Researcher: The site on this bacterial HicB-related protein poses a mixed chemical problem. A binder has to cover hydrophobic side chains while satisfying exposed backbone and neighbouring acidic and basic groups. Our binder is a nanobody, and numbering runs sequentially along each chain, without an antibody scheme.

Target: MDILNIGSHRAVVTYNSTTDMLRGEFLGLNGGADFYASDIPRLKAEGANSLAAFLDVCEENGIDP

Starting nanobody: QWQLVESGGGLVQAGGSLRLSCTASGRTFSNYTDGWYRQTAGNEREWVAFIYFSGSTDYADSVKGRFTISRDNAKNTVYLQMNSLKPEDTAVYYCARFVSSILFYPGNTYWGQGTPVTVSS

This is the structural model for those sequences.
Amino acid sequence: MDILNIGSHRAVVTYNSTTDMLRGEFLGLNGGADFYASDIPRLKAEGANSLAAFLDVCEENGIDP
Amino acid sequence: QWQLVESGGGLVQAGGSLRLSCTASGRTFSNYTDGWYRQTAGNEREWVAFIYFSGSTDYADSVKGRFTISRDNAKNTVYLQMNSLKPEDTAVYYCARFVSSILFYPGNTYWGQGTPVTVSS
């Protein structure tokens, strides 16, 4: 189990051999947020985008992240 | 529920072009990454191109510079523009949509039925 740091947040990284994709899942958020990419540098970028989208949805719905 | 339908496959001569389309039915505001895969008989399905949630794109080395993936969110459609086609590109092409989980909305992966592409010399 590999851990990836995205800003002040941590995500668990897994690889799916059927799709040849990496998947990140944030730890410690109030809800699920995941993201996908083919390599680690791209996965970091997609993780930042996924976090931003998660926070926007939380704000729109009045939910503490 | 999401359904993916591919179109645009067919027979084309080497050096030619085709544009594949993948139309998703069922709209959500979930985050998703879209991809194209291809498969030849007796082989595993292989990755061709991704367009990530961010809009960034990624390509397999064998198609870089020849194929372009794009997405039209208003039409809920993902495209694969295939230029300078080679006989080696002959395969059944599948689209896939990786719908990310967000908050309490579960994610899922959806596959199209496949559209065959034949490139003759």

Modeller: Every structure and binding outcome here is computed, with no measured affinity behind it. Each mutant is built on, and compared with, the best design so far, which we call the template.

Researcher: What does N31→R/F53→P do to target engagement?

Modeller: Much stronger engagement is predicted. In CDR1, N31 only grazes target A53, whereas arginine lies against target N49 and A53 and hydrogen-bonds to N49. In CDR2, proline gives up the packing of F53 on those same helix residues, and binder Y52 loses a hydrogen bond to target S38. The long arginine plausibly takes over the helix contact, though neither substitution is tested alone. This mutant becomes the template.

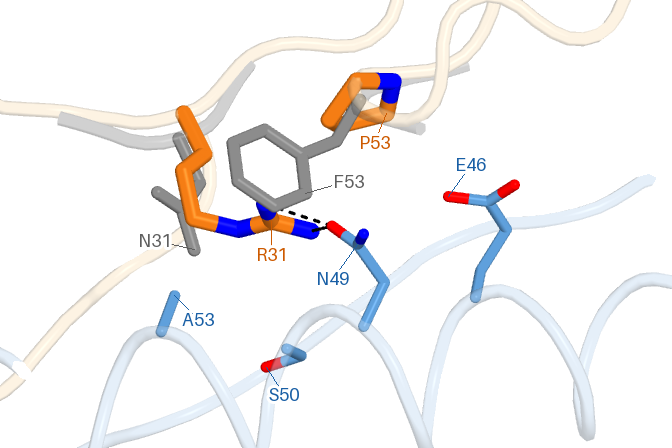
N31→R/F53→P beside target E46, N49, S50 and A53, with old side chains gray, new ones orange and target residues blue. Throughout, dashed lines are the polar contacts of just the one model drawn; the discussion ignores those that don't recur across predictions.

Researcher: Any binding penalty from Y52→V/D58→E?

Modeller: Yes, a large predicted one. In the template's CDR2, Y52 rests on target A37, R42 and E46 and hydrogen-bonds to the S38 backbone. Binder D58 bonds to target S38 and forms a salt bridge with R42. The mutant cannot be placed reliably, so blaming valine's short reach and missing hydroxyl is only an inference.

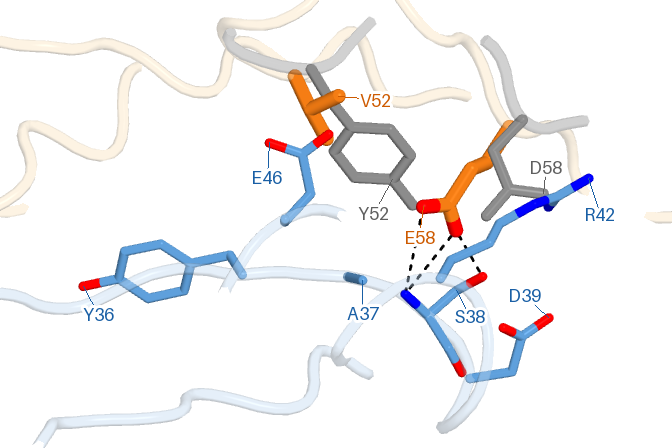
Y52→V/D58→E with target A37, S38, D39, R42 and E46.

Researcher: Is R31→N/D58→E favourable or unfavourable for binding?

Modeller: Unfavourable, as modelled. Asparagine loses arginine's hold on target N49 and A53. Glutamate keeps the links to target S38 and R42 but sits near the like-charged D39. Binder W47 and S54 also lose contacts. Both the vacated helix and charge repulsion may contribute.

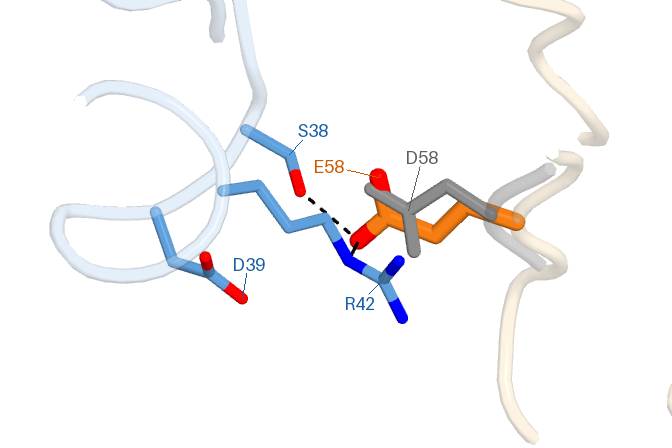
D58→E with target S38, D39 and R42.

Researcher: Does R31→V/T33→I/S56→R bind less well than the template?

Modeller: Yes, far less well by prediction, with no dependable bound structure. Valine cannot reproduce the hydrogen bond from R31 to target N49. Binder T33 only skims target M21 and Y36, and binder S56 skims E46. Larger residues might crowd those spots, but the cause is unresolved.

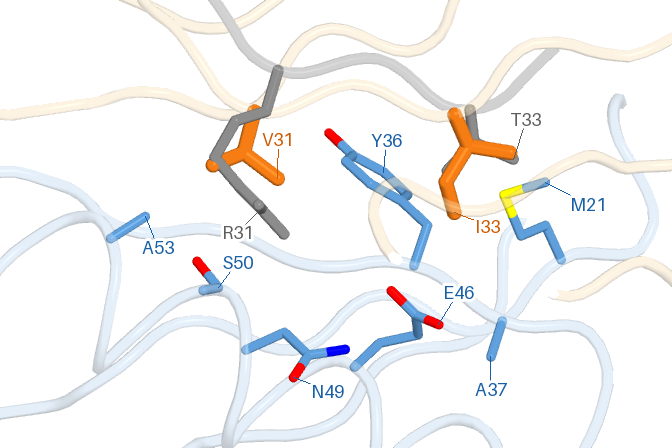
R31→V/T33→I with target M21, Y36, N49 and A53.

Researcher: What do you predict for Y52→L/D58→N?

Modeller: Probably much weaker engagement. No trustworthy pose emerges, leaving only chemical inference. Leucine lacks the ring and hydroxyl that tyrosine presents around target A37 and S38, and neutral asparagine cannot form a salt bridge with target R42.

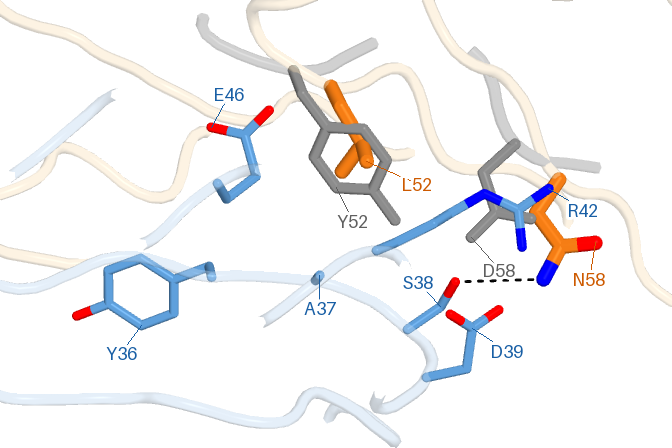
Y52→L/D58→N with target A37, S38, R42 and E46.

Researcher: Does F50→E/F98→T carry a binding penalty?

Modeller: Yes, a penalty is expected. Binder F50 covers target M21 and S38, but glutamate keeps only M21. In CDR3, F98 covers target T19, M21 and Y36, but threonine keeps only Y36. Framework W47 loses contacts too, while binder R31, T33 and Y52 gain some. Polar replacements probably suit this largely hydrophobic patch poorly.

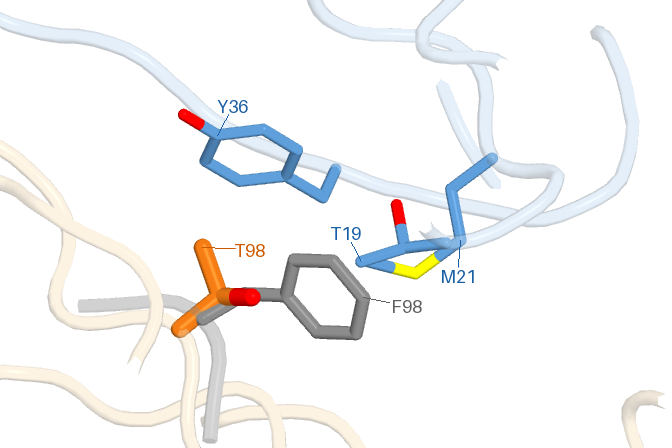
F98→T with target T19, M21 and Y36.

Researcher: Would you call R31→Y/F98→I/L103→G favourable or unfavourable?

Modeller: Favourable, in the prediction. Tyrosine trades arginine's bond to the target N49 side chain for bonds to the N49 and S50 backbone, and adds packing on S50. Isoleucine keeps target T19 and Y36 but releases M21. Glycine drops leucine's contacts with target F54 and I63 yet keeps the backbone bond to G32, while binder I102 and Y105 pick up target V57. The credit cannot be divided, and all three substitutions enter the template.

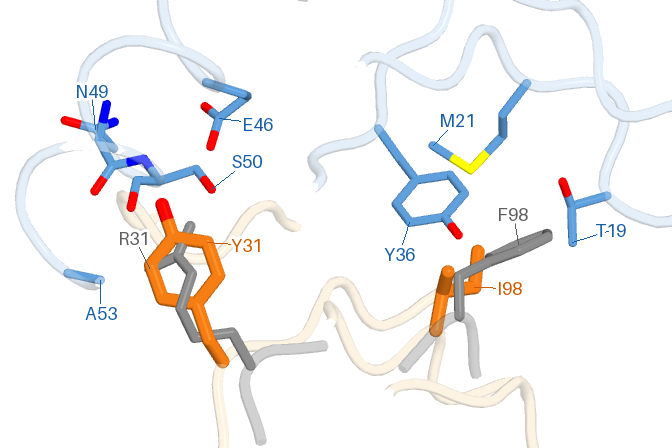
R31→Y/F98→I with target T19, M21, Y36, N49, S50 and A53.

Researcher: Is D58→E/I102→F a weaker binder than this template?

Modeller: Yes, it is computed to be far weaker. Glutamate again keeps its salt bridge while approaching target D39. Phenylalanine touches target A53, F54 and V57, just as isoleucine does. Binder Y31, W47 and Y105 lose contacts, suggesting that the larger side chains disturb the fit, although the contacts hardly explain so large a drop.

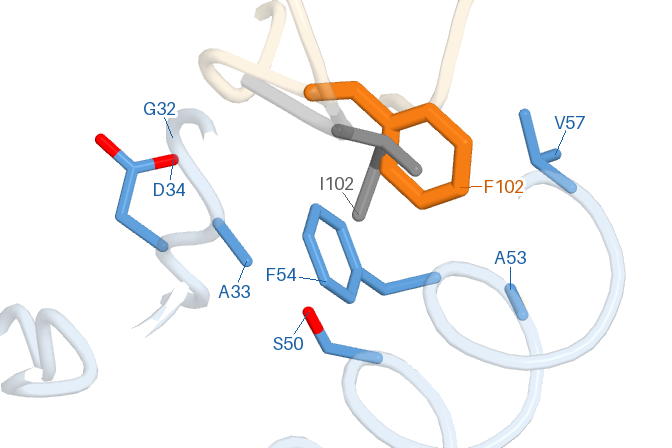
I102→F with target A53, F54 and V57.

Researcher: How should S54→R/D58→I affect engagement?

Modeller: It probably becomes much weaker. Serine's hydrogen bond to target E46 gives way to arginine resting on N49. Isoleucine loses aspartate's bonds to target S38 and R42 and scarcely reaches the surface. Removing these polar anchors from CDR2 likely outweighs a new contact between binder W111 and target T18.

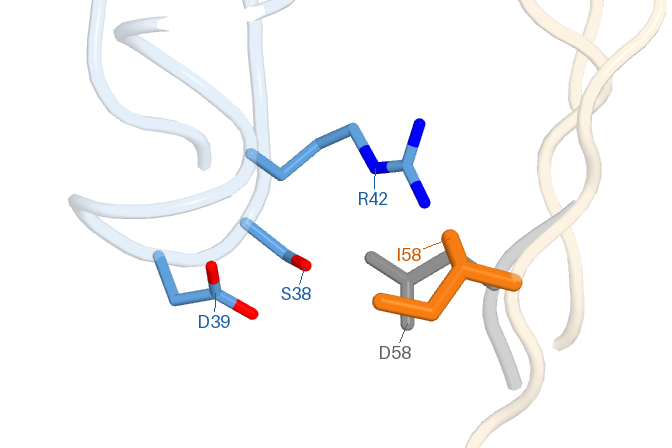
D58→I with target S38, D39 and R42.

Researcher: Any cost to binding from P53→Q/D58→S?

Modeller: Yes, a predicted cost. Glutamine, like proline, just brushes target E46. Serine hydrogen-bonds to target S38 and R42 but has no charge for the salt bridge. Despite gains elsewhere in CDR2, binder Y31 loses its bonds to the helix backbone. Either loss could be responsible.

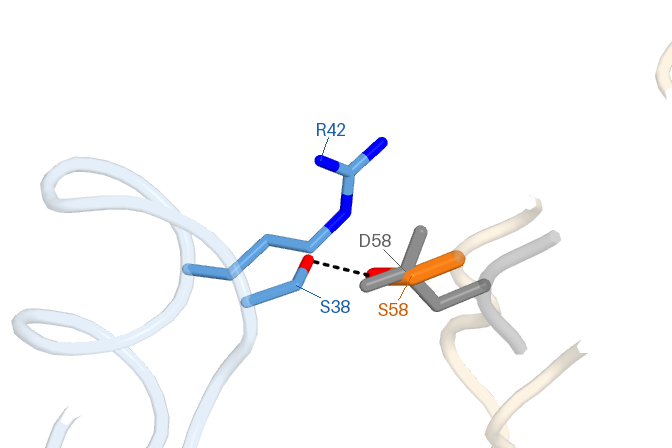
D58→S with target S38 and R42.

Researcher: State whether Y31→N/Y52→R helps or hinders binding.

Modeller: It is predicted to hinder it greatly, and no convincing complex forms. The template's Y31 lies along target N49, S50 and A53, while its Y52 sits among target M21, A37, R42 and E46. Presumably a short amide and a flexible cation replace those rings poorly, especially with the positive R42 nearby.

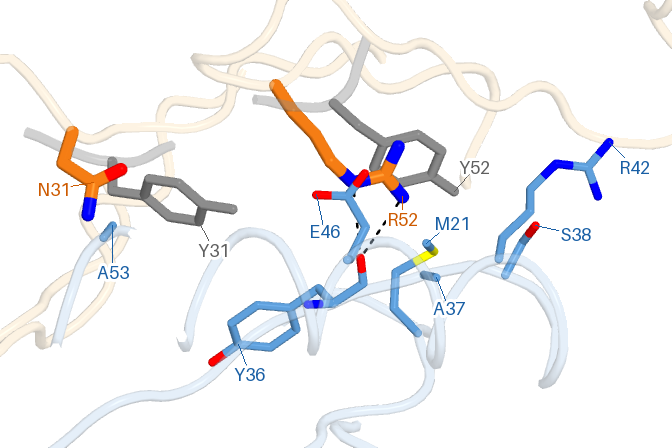
Y31→N/Y52→R with target M21, A37, R42, E46 and A53.

Researcher: Does D58→I/S100→R hold the target less well than the template?

Modeller: Yes, far less well as modelled, and in a different orientation. Isoleucine leaves target S38 and R42 for M21 and Y36. Binder S100 hydrogen-bonds to the backbone and side chain of target D34, whereas arginine forms salt bridges with target E25 and D34, close to the positive R23. New salt bridges apparently cannot make up for the original arrangement.

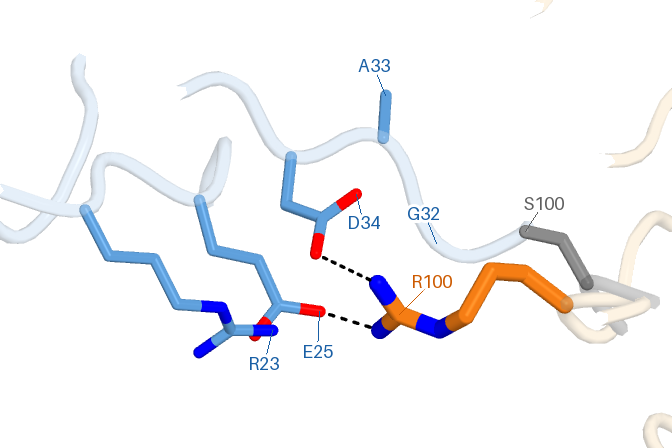
S100→R with target R23, E25 and D34, the old binder overlaid on the new pose.

Researcher: Predict the consequence of S56→R/I102→W/F104→R.

Modeller: Probably much weaker engagement. In the template, S56 hardly meets target E46, I102 fits against target A53, F54 and V57, and F104 leans on target N61 and I63. The mutant's placement is too uncertain to read contacts from. Tryptophan may be too bulky, or the added charges unwelcome.

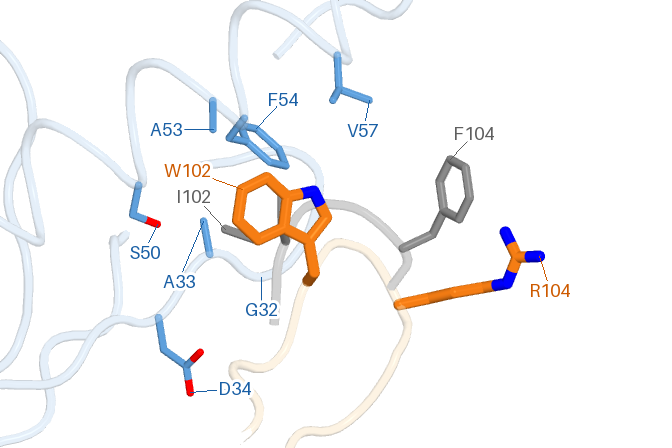
I102→W/F104→R with target G32, A53, F54 and V57.

Researcher: Is there a penalty for D58→E/I98→F?

Modeller: Yes, a large computed penalty. Phenylalanine adds target M21 to isoleucine's contacts, and glutamate retains target S38 and R42. However, glutamate again lies near target D39, binder W47 lifts off target D20 and S38, and binder Y31 loses a bond to N49. The recurring pattern suggests that glutamate's extra methylene is a poor fit.

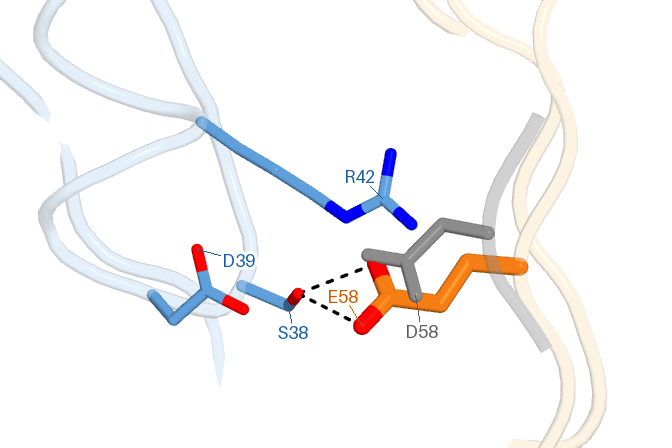
D58→E with target S38, D39 and R42.

Researcher: Is I98→F/S101→F favourable or unfavourable?

Modeller: Unfavourable, by prediction. Binder F98 again reaches target M21. Binder F101 preserves serine's backbone bonds to target D34, adds one to A33 and touches G32. Meanwhile binder I102 loses target V57, and binder D58 nears target D39. With gains and losses mixed, the contacts give no clear explanation.

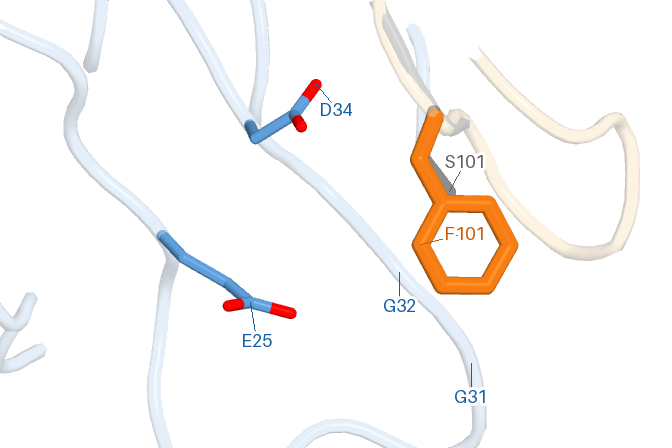
S101→F with target E25, G31, G32 and D34.

Researcher: Does P53→K/G103→T bind less well than the template?

Modeller: Yes, it is expected to bind far less well. Lysine finds no stable partner where proline grazes target E46. Threonine keeps glycine's backbone bond to target G32 and adds packing on F54 and V57. However, binder Y31 exchanges its bonds to the target N49 and S50 backbone for one to E46, and binder D58 nears target D39. These indirect changes may outweigh the added packing.

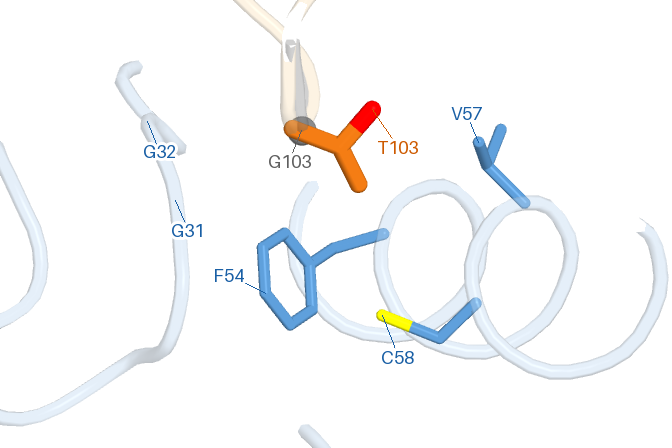
G103→T with target G32, F54 and V57.

Researcher: What happens to engagement with Y31→R/F104→G?

Modeller: It probably strengthens. Arginine keeps tyrosine's packing on target N49, S50 and A53, bonding to the N49 side chain instead of the backbone. Glycine gives up phenylalanine's contacts with target N61 and I63 but gains a backbone bond to target G31. Its flexibility may help CDR3 pair with that loop, though either substitution could drive the gain. Both pass into the template.

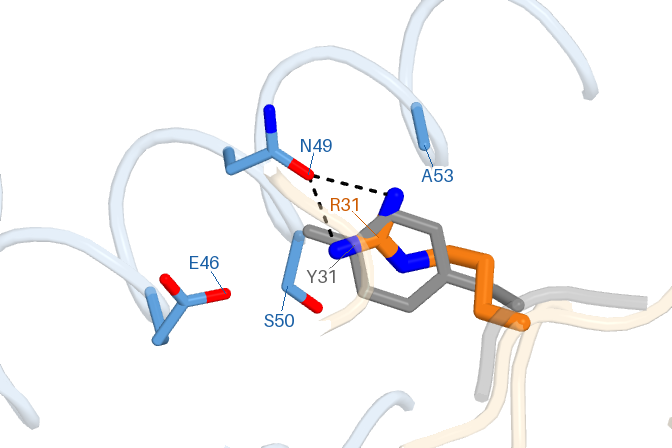
Y31→R with target E46, N49, S50 and A53.

Researcher: Any binding penalty from T57→I/G103→L?

Modeller: None; the prediction is a bonus. Binder T57 only brushes target R42, whereas I57 bonds to it through its backbone. Leucine retains glycine's backbone bond to target G32 and covers F54, V57 and I63, plausibly burying hydrophobic surface. Binder T109 gains target T19, while binder I102 loses target A53. Both substitutions are kept, with their separate contributions unknown.

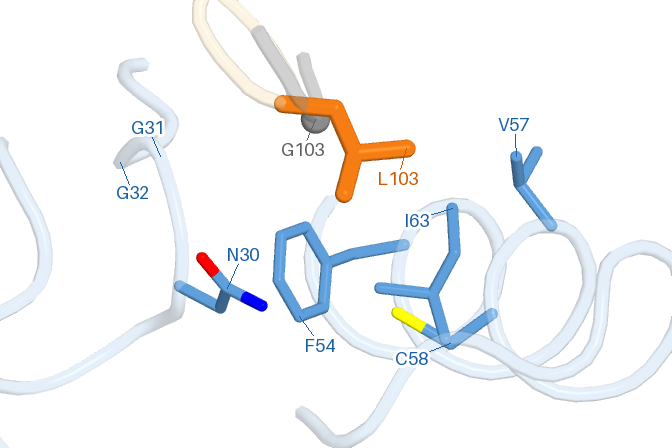
G103→L with target G32, F54, V57 and I63.

Researcher: Which design ranks best overall?

Modeller: That last mutant, which is predicted to bind far better than the starting nanobody and differs from it by N31→R/F53→P/T57→I/F98→I/F104→G.

Final sequence: QWQLVESGGGLVQAGGSLRLSCTASGRTFSRYTDGWYRQTAGNEREWVAFIYPSGSIDYADSVKGRFTISRDNAKNTVYLQMNSLKPEDTAVYYCARIVSSILGYPGNTYWGQGTPVTVSS

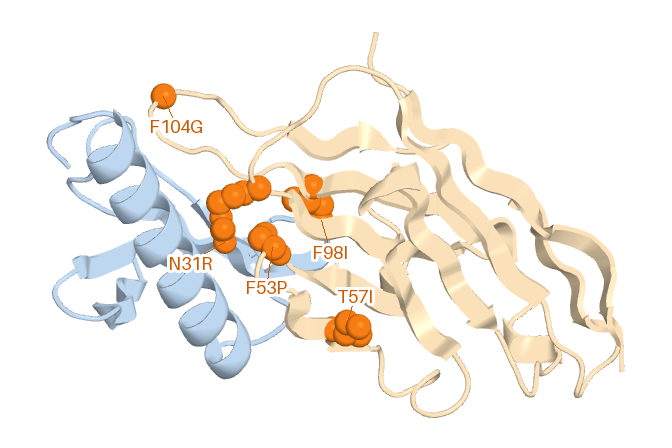
The whole final complex, with the target pale blue, the binder pale orange and side chains that differ from the start as orange spheres.

Researcher: So what does this target want from a binder?

Modeller: In CDR2, the predictions favour tyrosine at 52 against target A37 and the S38 backbone, serine at 54 for target E46, and a short acid, aspartate, at 58 for target S38 and R42. At binder position 31 they favour arginine or tyrosine, both able to lie along the helix and hydrogen-bond around target N49. Hydrophobic residues at binder 50 and 98 cover target M21, T19 and Y36, supported by framework Y37 and W47.

In CDR3, they favour serines at 100 and 101 beside target D34, aliphatic side chains at 102 and 103 against the patch around target F54, and backbone pairing with target G31 and G32. Glycine suits binder 104 and is tolerated at 103.

They disfavour mutants that replace binder Y52 or D58, even with glutamate at 58, make 50 and 98 polar, or put a large aromatic at 102. Because every mutant combines substitutions, these preferences are inferences from the series as a whole.